Client: The target is a flavodoxin family protein from Bullifex.

Target sequence: MQACIVIGGKNKDDQGILAVAKALSKGLESQGHSVDIINAYIDNDKKLTFYDYVIVGSSATTAFGGSIPDVISTFLKRCGQVSGKRCLAFVTKGGLRSQKTLSSLMKIMEQEGMYLKYSEVFKNEASALALGKRLNIERNF

Starting minibinder sequence: NKYKEIALRRLENFVKRKLFHEGKVNYKEAWEEQKKLFKEHYPEFDEEFFEEVYKEFLKKVKQ

Backbone model:
Amino acid sequence: MQACIVIGGKNKDDQGILAVAKALSKGLESQGHSVDIINAYIDNDKKLTFYDYVIVGSSATTAFGGSIPDVISTFLKRCGQVSGKRCLAFVTKGGLRSQKTLSSLMKIMEQEGMYLKYSEVFKNEASALALGKRLNIERNF
Amino acid sequence: NKYKEIALRRLENFVKRKLFHEGKVNYKEAWEEQKKLFKEHYPEFDEEFFEEVYKEFLKKVKQ
Repeated sequence: MQACIVIGGKNKDDQGILAVAKALSKGLESQGHSVDIINAYIDNDKKLTFYDYVIVGSSATTAFGGSIPDVISTFLKRCGQVSGKRCLAFVTKGGLRSQKTLSSLMKIMEQEGMYLKYSEVFKNEASALALGKRLNIERNF
Repeated sequence: NKYKEIALRRLENFVKRKLFHEGKVNYKEAWEEQKKLFKEHYPEFDEEFFEEVYKEFLKKVKQ
């Protein structure tokens, strides 16, 4: 399967979410999948139309209300056809509001018509690697 | 109704996550948490809507 991980952390240089995305990618690649990591701040013209599975990640470190950086919604509006696309939402743990942050990310993806198959709050790289080794992204599931 | 599908999918995915991490799940408790989060983003639905979603979830897990 061809998958991508779109990250929109605190800023374009958020190393925490990048490390989590790399670990998740490594787990999925161990299953034989091809995975591209896409930074929503930098790769803002990237099209997602031909990926079989789309993962979107953000950081739960925003101070108020569990909000998601605007770059995520802006990117998803410009990334081509994603309605009906099978997807996963994740946030990196950054405090007590991780579930609210995850729910806000899910709303953004749902509003684009994306088909959420799973969602997660990752505590660390090890958790992301472990999920990546076990996550079933096959089309028929 | 696509919003029923969204609510159902949120519950199904949360249940999968609970089973993955904890090896068990209380369906009613999981639903109450997801319903609260869903209402924060989709506030226009009534209790009949939520009852229909939960009934459909329970039907699917008994299959």

Consultant: All the structures and binding effects discussed here are computed predictions, and none has been measured.

Client: The first round makes the change R9M in the binder. What happens?

Consultant: R9M scores about level with the starting design, which remains the template, meaning the best design so far. R9, in the binder's first helix, rests against target Y115 and L116, while methionine keeps only Y115. Elsewhere, binder N13 gains a hydrogen bond to the target's Y118 backbone and binder Y42 gains one to Q111, but binder K16 comes close to the like-charged target K117. These shifts may offset one another.

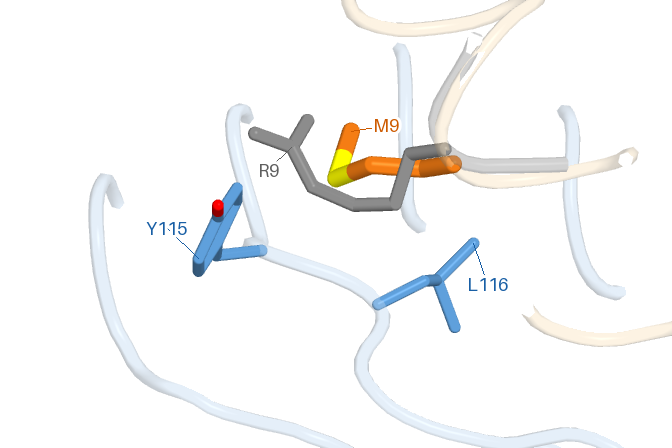
R9M beside target Y115 and L116, with the old side chain gray, the new one orange and target residues blue. The close-ups each come from a single predicted structure, whose polar contacts are dashed; the text goes by what most predictions agree on, which may be fewer bonds.

Client: What about R9D?

Consultant: Predicted affinity falls sharply. Where arginine lay against target Y115 and L116, aspartate leaves the binder without a reliable placement. A short, negative side chain may suit that patch poorly, though there are no new contacts to confirm it.

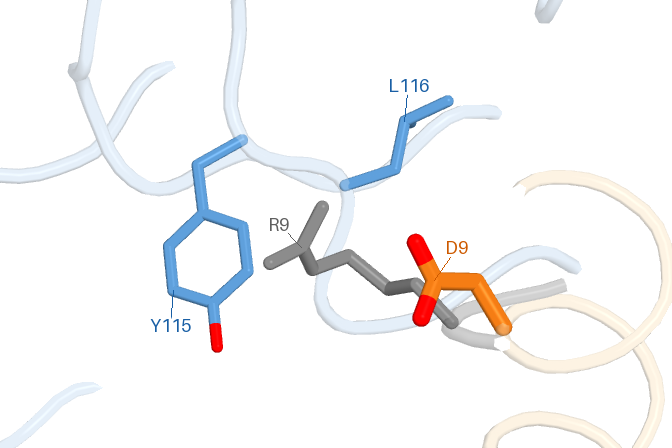
R9D with target Y115 and L116.

Client: And R9Y?

Consultant: R9Y is computed to be roughly neutral, so R9 stays. Tyrosine preserves the contacts with target Y115 and L116, and also touches and hydrogen-bonds to E110. Binder R17 gains packing against target S119, while binder N13 loses it against K117. Position 9 apparently does not require a positive charge.

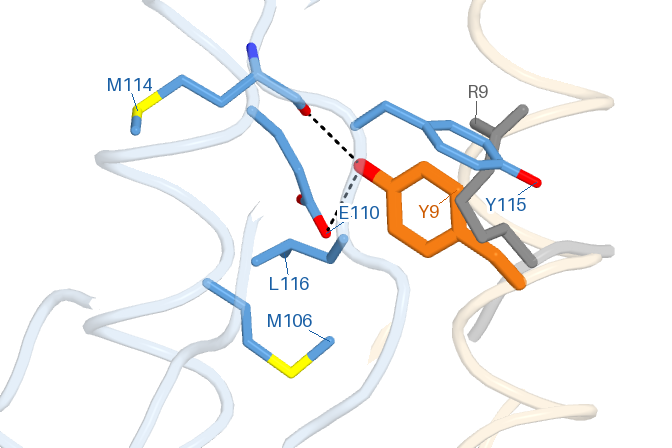
R9Y among target M106, E110, M114, Y115 and L116.

Client: How does R10V fare, one position along?

Consultant: It scores far below the template. R10 forms a salt bridge with target E110, hydrogen-bonds to the side chain and backbone of S103, and lies against M106. With valine, no dependable complex emerges, plausibly because it has neither the reach nor the polar groups for that network.

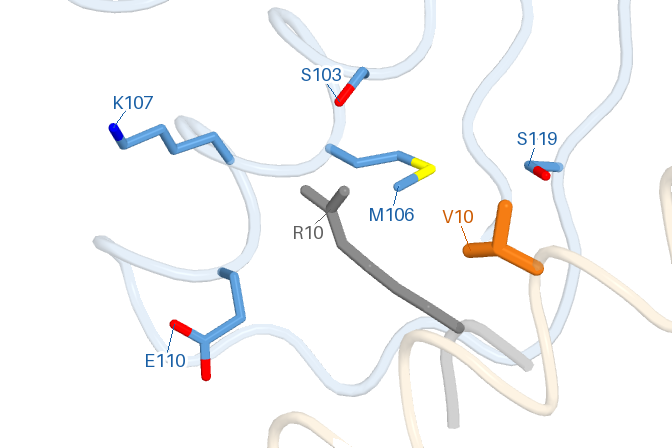
R10V with target S103, M106, K107, E110 and S119.

Client: What does R9H do?

Consultant: R9H underperforms in silico. Histidine holds on to target Y115 and loses L116. Methionine does the same without a penalty, so these contacts alone don't explain the drop.

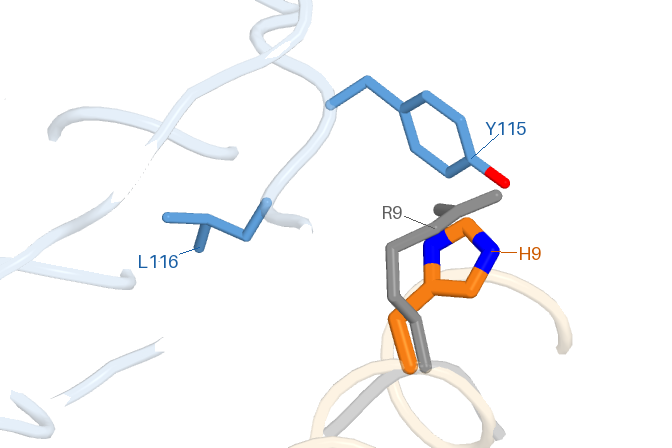
R9H next to target Y115 and L116.

Client: What comes of R17L, farther along the first helix?

Consultant: It is computed to be strongly unfavorable. R17 hydrogen-bonds to target Q99 and the S119 backbone, and leans on Y118 and E120. The leucine variant cannot be placed with confidence. Since leucine's side chain makes no hydrogen bonds, the likely lesson is that this part of the target's strand needs a polar partner.

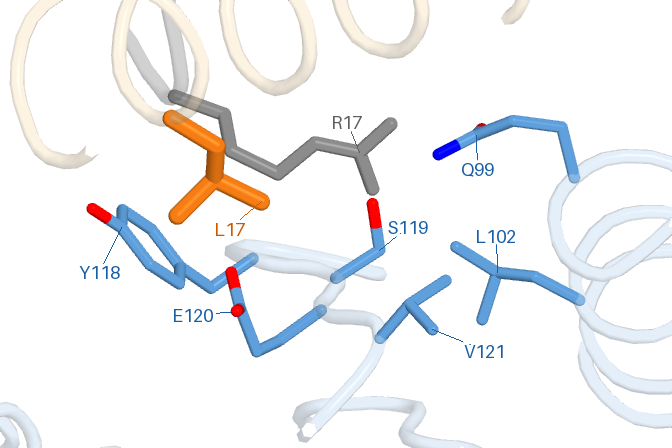
R17L among target Q99, L102, Y118, S119, E120 and V121.

Client: And E33K, in the binder's second helix?

Consultant: Predicted affinity falls steeply. E33 only grazes target Q99, and the lysine variant has no trustworthy bound arrangement, so contacts say little. One possibility is repulsion from the nearby target helix, which carries K100 and K107.

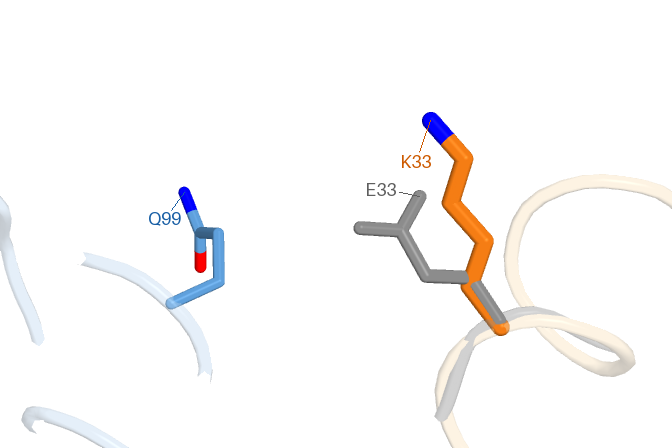
E33K laid onto the earlier design's pose, near target Q99.

Client: How does R10Y compare with the template?

Consultant: It underperforms by a wide margin in silico. No convincing placement is found to replace arginine's hold on target S103, M106 and E110. Tyrosine is large but cannot form the salt bridge, which suggests that bulk is not enough here.

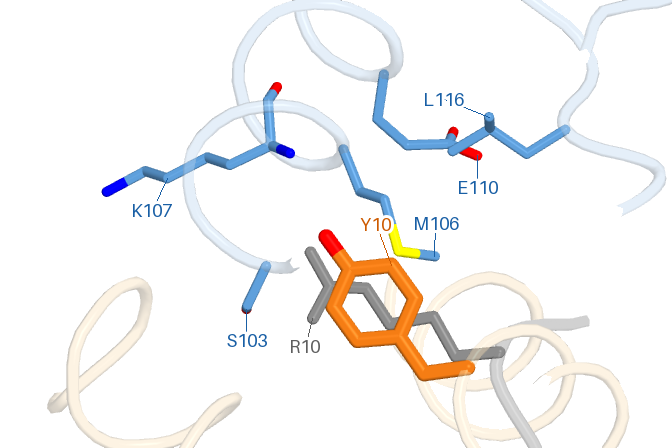
R10Y with target S103, M106, K107, E110 and L116.

Client: What happens with R17N?

Consultant: R17N scores above the template and replaces it. Asparagine gives up arginine's bond to target Q99 and its packing against E120, but keeps the Y118 contact and the S119 backbone bond, and adds hydrogen bonds to Y118 and E120. An amide can both donate and accept hydrogen bonds, which may be why it suits this strand when the similarly sized leucine does not.

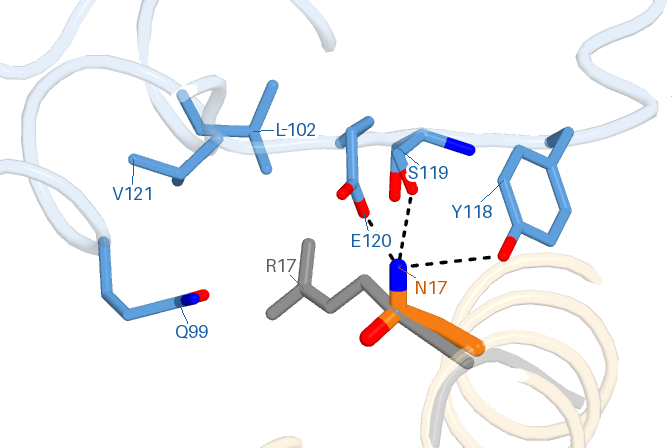
R17N among target Q99, L102, Y118, S119, E120 and V121.

Client: With N17 in place, what does N13I do?

Consultant: Predicted affinity rises, and the template now carries N13I/R17N. In the first helix, N13 hydrogen-bonded to the target's L116 backbone and touched K117 and Y118. Isoleucine trades that bond for packing along L116, K117, Y118 and S119, and binder E40 also settles against target K100. Covering this stretch with a branched hydrophobic side chain seems to be worth more than the lost bond.

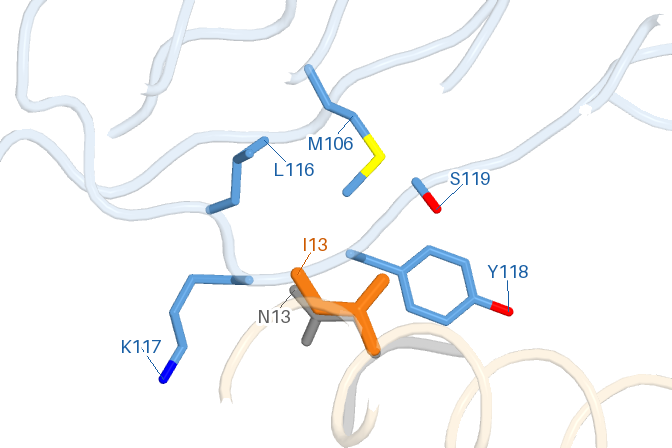
N13I with target M106, L116, K117, Y118 and S119.

Client: What about R10N on that template?

Consultant: R10N is computed to be highly unfavorable. The binder adopts a different pose, in which N10 touches target Y118 and S119 and hydrogen-bonds to the side chain and backbone of S119. Arginine's links to S103, M106 and E110 are gone, suggesting that they help set the binder's position.

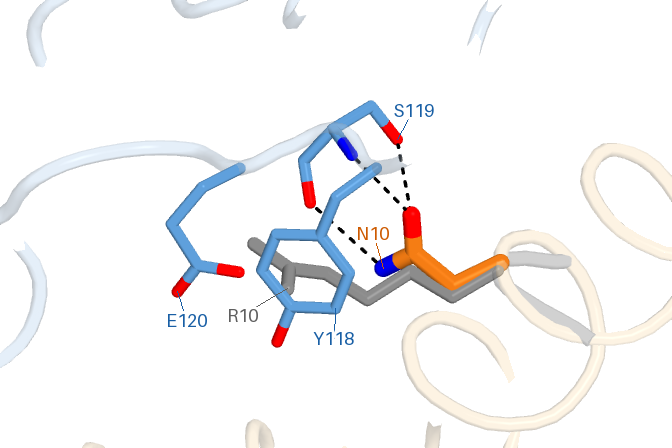
R10N, with the old binder laid onto the new pose, near target Y118, S119 and E120.

Client: And R10Y, now alongside N13I/R17N?

Consultant: It scores far below the template here too. Tyrosine sits against target M106, E110 and L116 and hydrogen-bonds to the M106 backbone, but arginine's salt bridge and S103 bonds disappear. Binder L37 also loses target S103, and binder Y42 loses its bond to E110. Binder R9 picks up a salt bridge with E110, which evidently does not compensate.

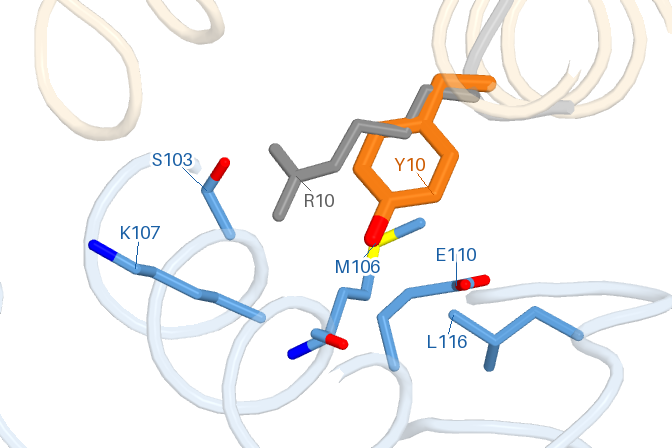
R10Y beside target S103, M106, K107, E110 and L116.

Client: How does F20V turn out?

Consultant: Predicted affinity hardly moves, and the template is unchanged. F20, in the first helix, lies against target L131 and R134, whereas valine merely brushes Y118. Binder E40 also loses its packing against target K100. The ring's contacts therefore seem to contribute little.

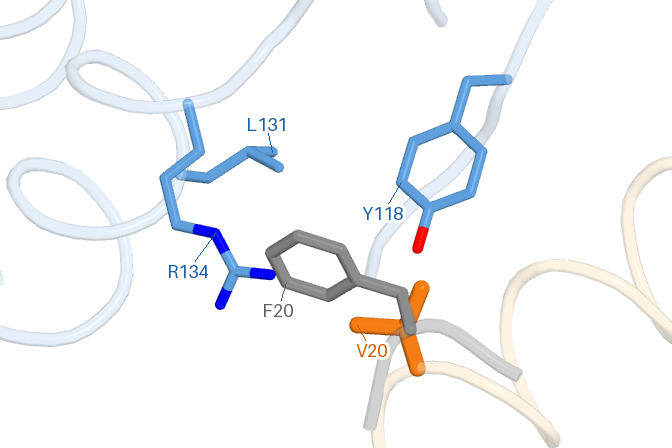
F20V with target Y118, L131 and R134.

Client: And F20Y?

Consultant: It performs on a par with the template in silico, so F20 stays. Tyrosine retains target L131 and R134, and binder E40 again loses its packing against K100. The added hydroxyl finds no hydrogen bond on the target, consistent with a tolerant position.

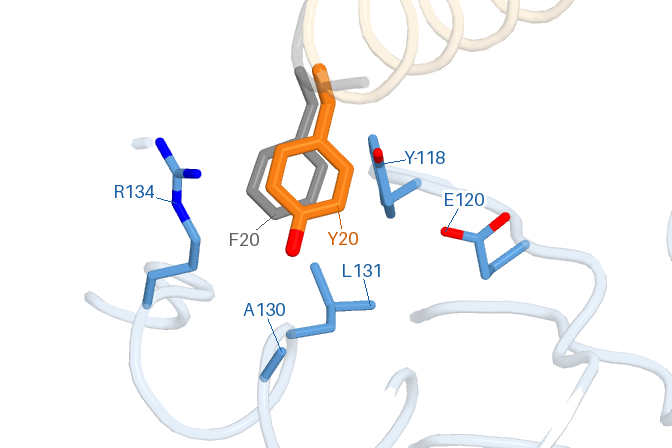
F20Y among target Y118, E120, A130, L131 and R134.

Client: What is the effect of H41N in the second helix?

Consultant: H41N is computed to be favorable, making N13I/R17N/H41N the template. Like histidine, asparagine hydrogen-bonds to target S103, touches K107 and bonds to K107 through its own backbone. It sheds the packing against S103 and S104, while binder R10 loses target M106 and its bond to the S103 backbone. A smaller polar group may fit more comfortably against this target helix, but the contacts don't account for the gain.

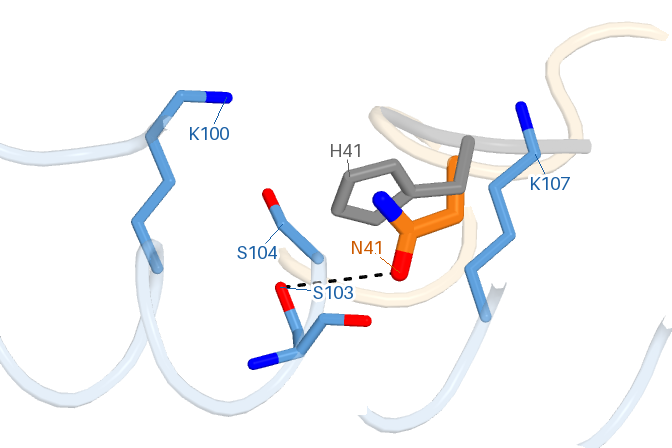
H41N with target K100, S103, S104 and K107.

Client: Where does E33S land?

Consultant: It scores about the same as the template and is not carried forward. Glutamate's faint contact with target Q99 gives way to no lasting contact at all. The negative charge looks dispensable, so the earlier E33K result probably reflects the arrival of lysine more than the loss of glutamate.

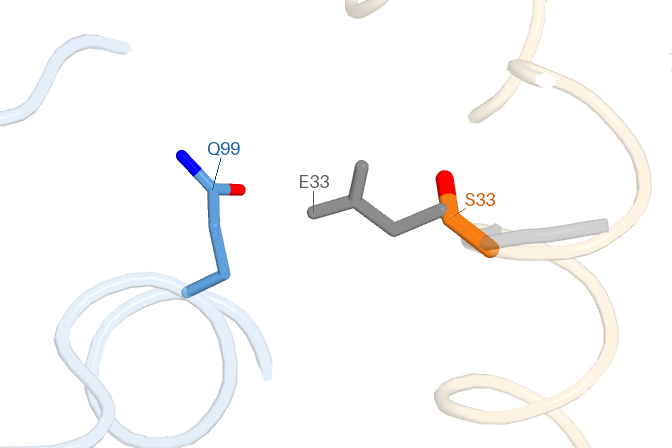
E33S near target Q99.

Client: What does R10V do on this template?

Consultant: Predicted affinity falls a long way. R10 now retains only its salt bridge with target E110, yet valine still leaves the binder with no credible docking position. That points to the charge pair as a central part of arginine's role.

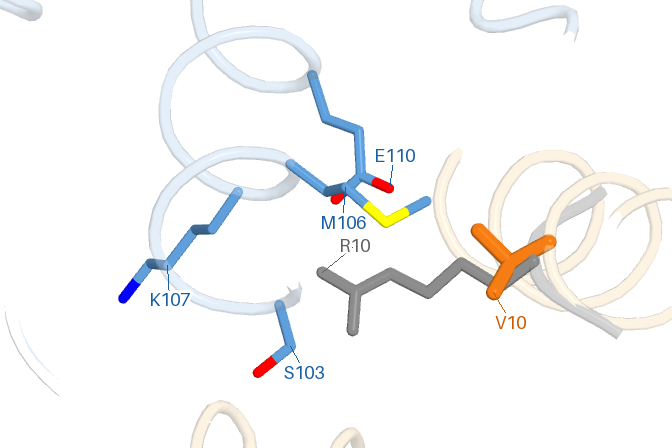
R10V laid onto the earlier design's pose, with target S103, M106, K107 and E110.

Client: How about K16E in the first helix?

Consultant: K16E is computed to be about neutral, and K16 stays. Lysine and glutamate both rest against target Y118. Reversing the charge matters little, perhaps because that contact uses the hydrocarbon portion both side chains have.

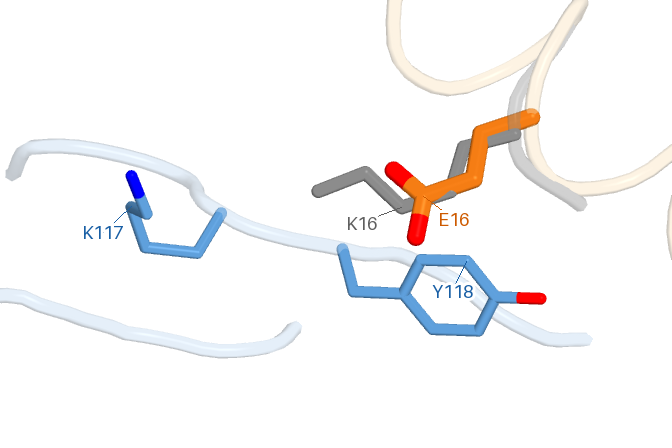
K16E beside target K117 and Y118.

Client: And N17Q?

Consultant: It roughly matches the template in silico, so N17 is retained. Glutamine keeps the target Y118 contact and the S119 backbone bond, but exchanges hydrogen bonds to Y118 and E120 for ones to Q99 and S119. Binder F14 gains contact with target Q99, while binder N41 loses its bond to S103. Either amide appears to serve here.

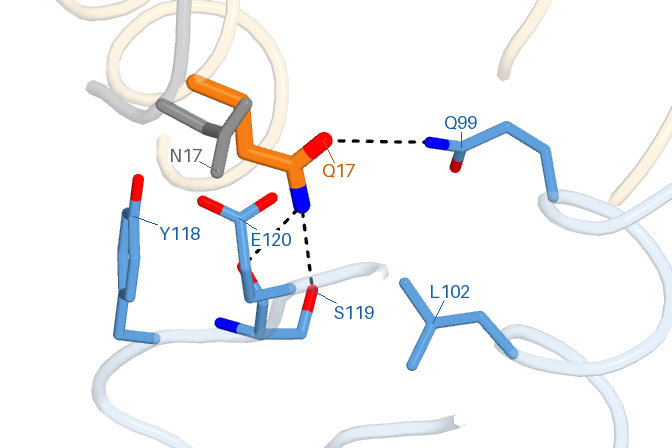
N17Q among target Q99, L102, Y118, S119 and E120.

Client: Which design is best overall?

Consultant: The one carrying N13I/R17N/H41N. It scores far above the starting design, and its interface is predicted with confidence.

Final sequence: NKYKEIALRRLEIFVKNKLFHEGKVNYKEAWEEQKKLFKENYPEFDEEFFEEVYKEFLKKVKQ

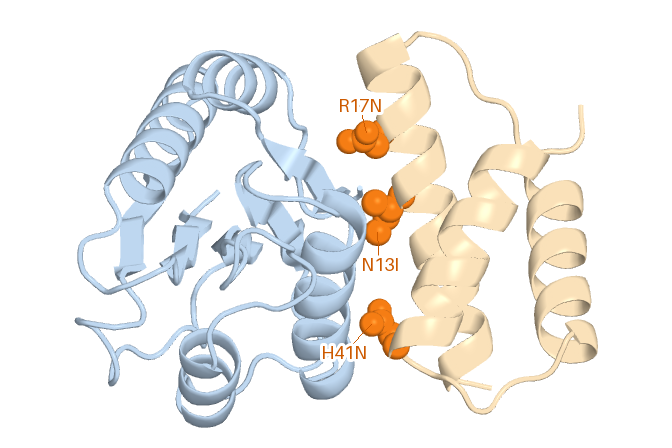
The whole final complex, with the target pale blue, the binder pale orange and the side chains changed by N13I/R17N/H41N as orange spheres.

Client: So what does this target want from a binder?

Consultant: The predictions favor arginine at binder position 10, paired with target E110. Along the target's L116 to E120 stretch, they favor hydrophobic isoleucine at 13 and a hydrogen-bonding amide, asparagine or glutamine, at 17. At 41, facing target S103 and K107, they prefer asparagine to histidine.

Other binder residues complete the modelled interface: I6 and Y42 meet target E110, H21 bonds to target E120, L37 lies against target Q99, K100 and S103, and E40 pairs with target K100. None is changed in these rounds, so their importance is untested.

There is predicted latitude in the binder for glutamate at 16, valine or tyrosine at 20, serine at 33, and methionine or tyrosine at 9. The predictions argue against valine, tyrosine or asparagine at 10, leucine at 17, lysine at 33, and aspartate or, less severely, histidine at 9.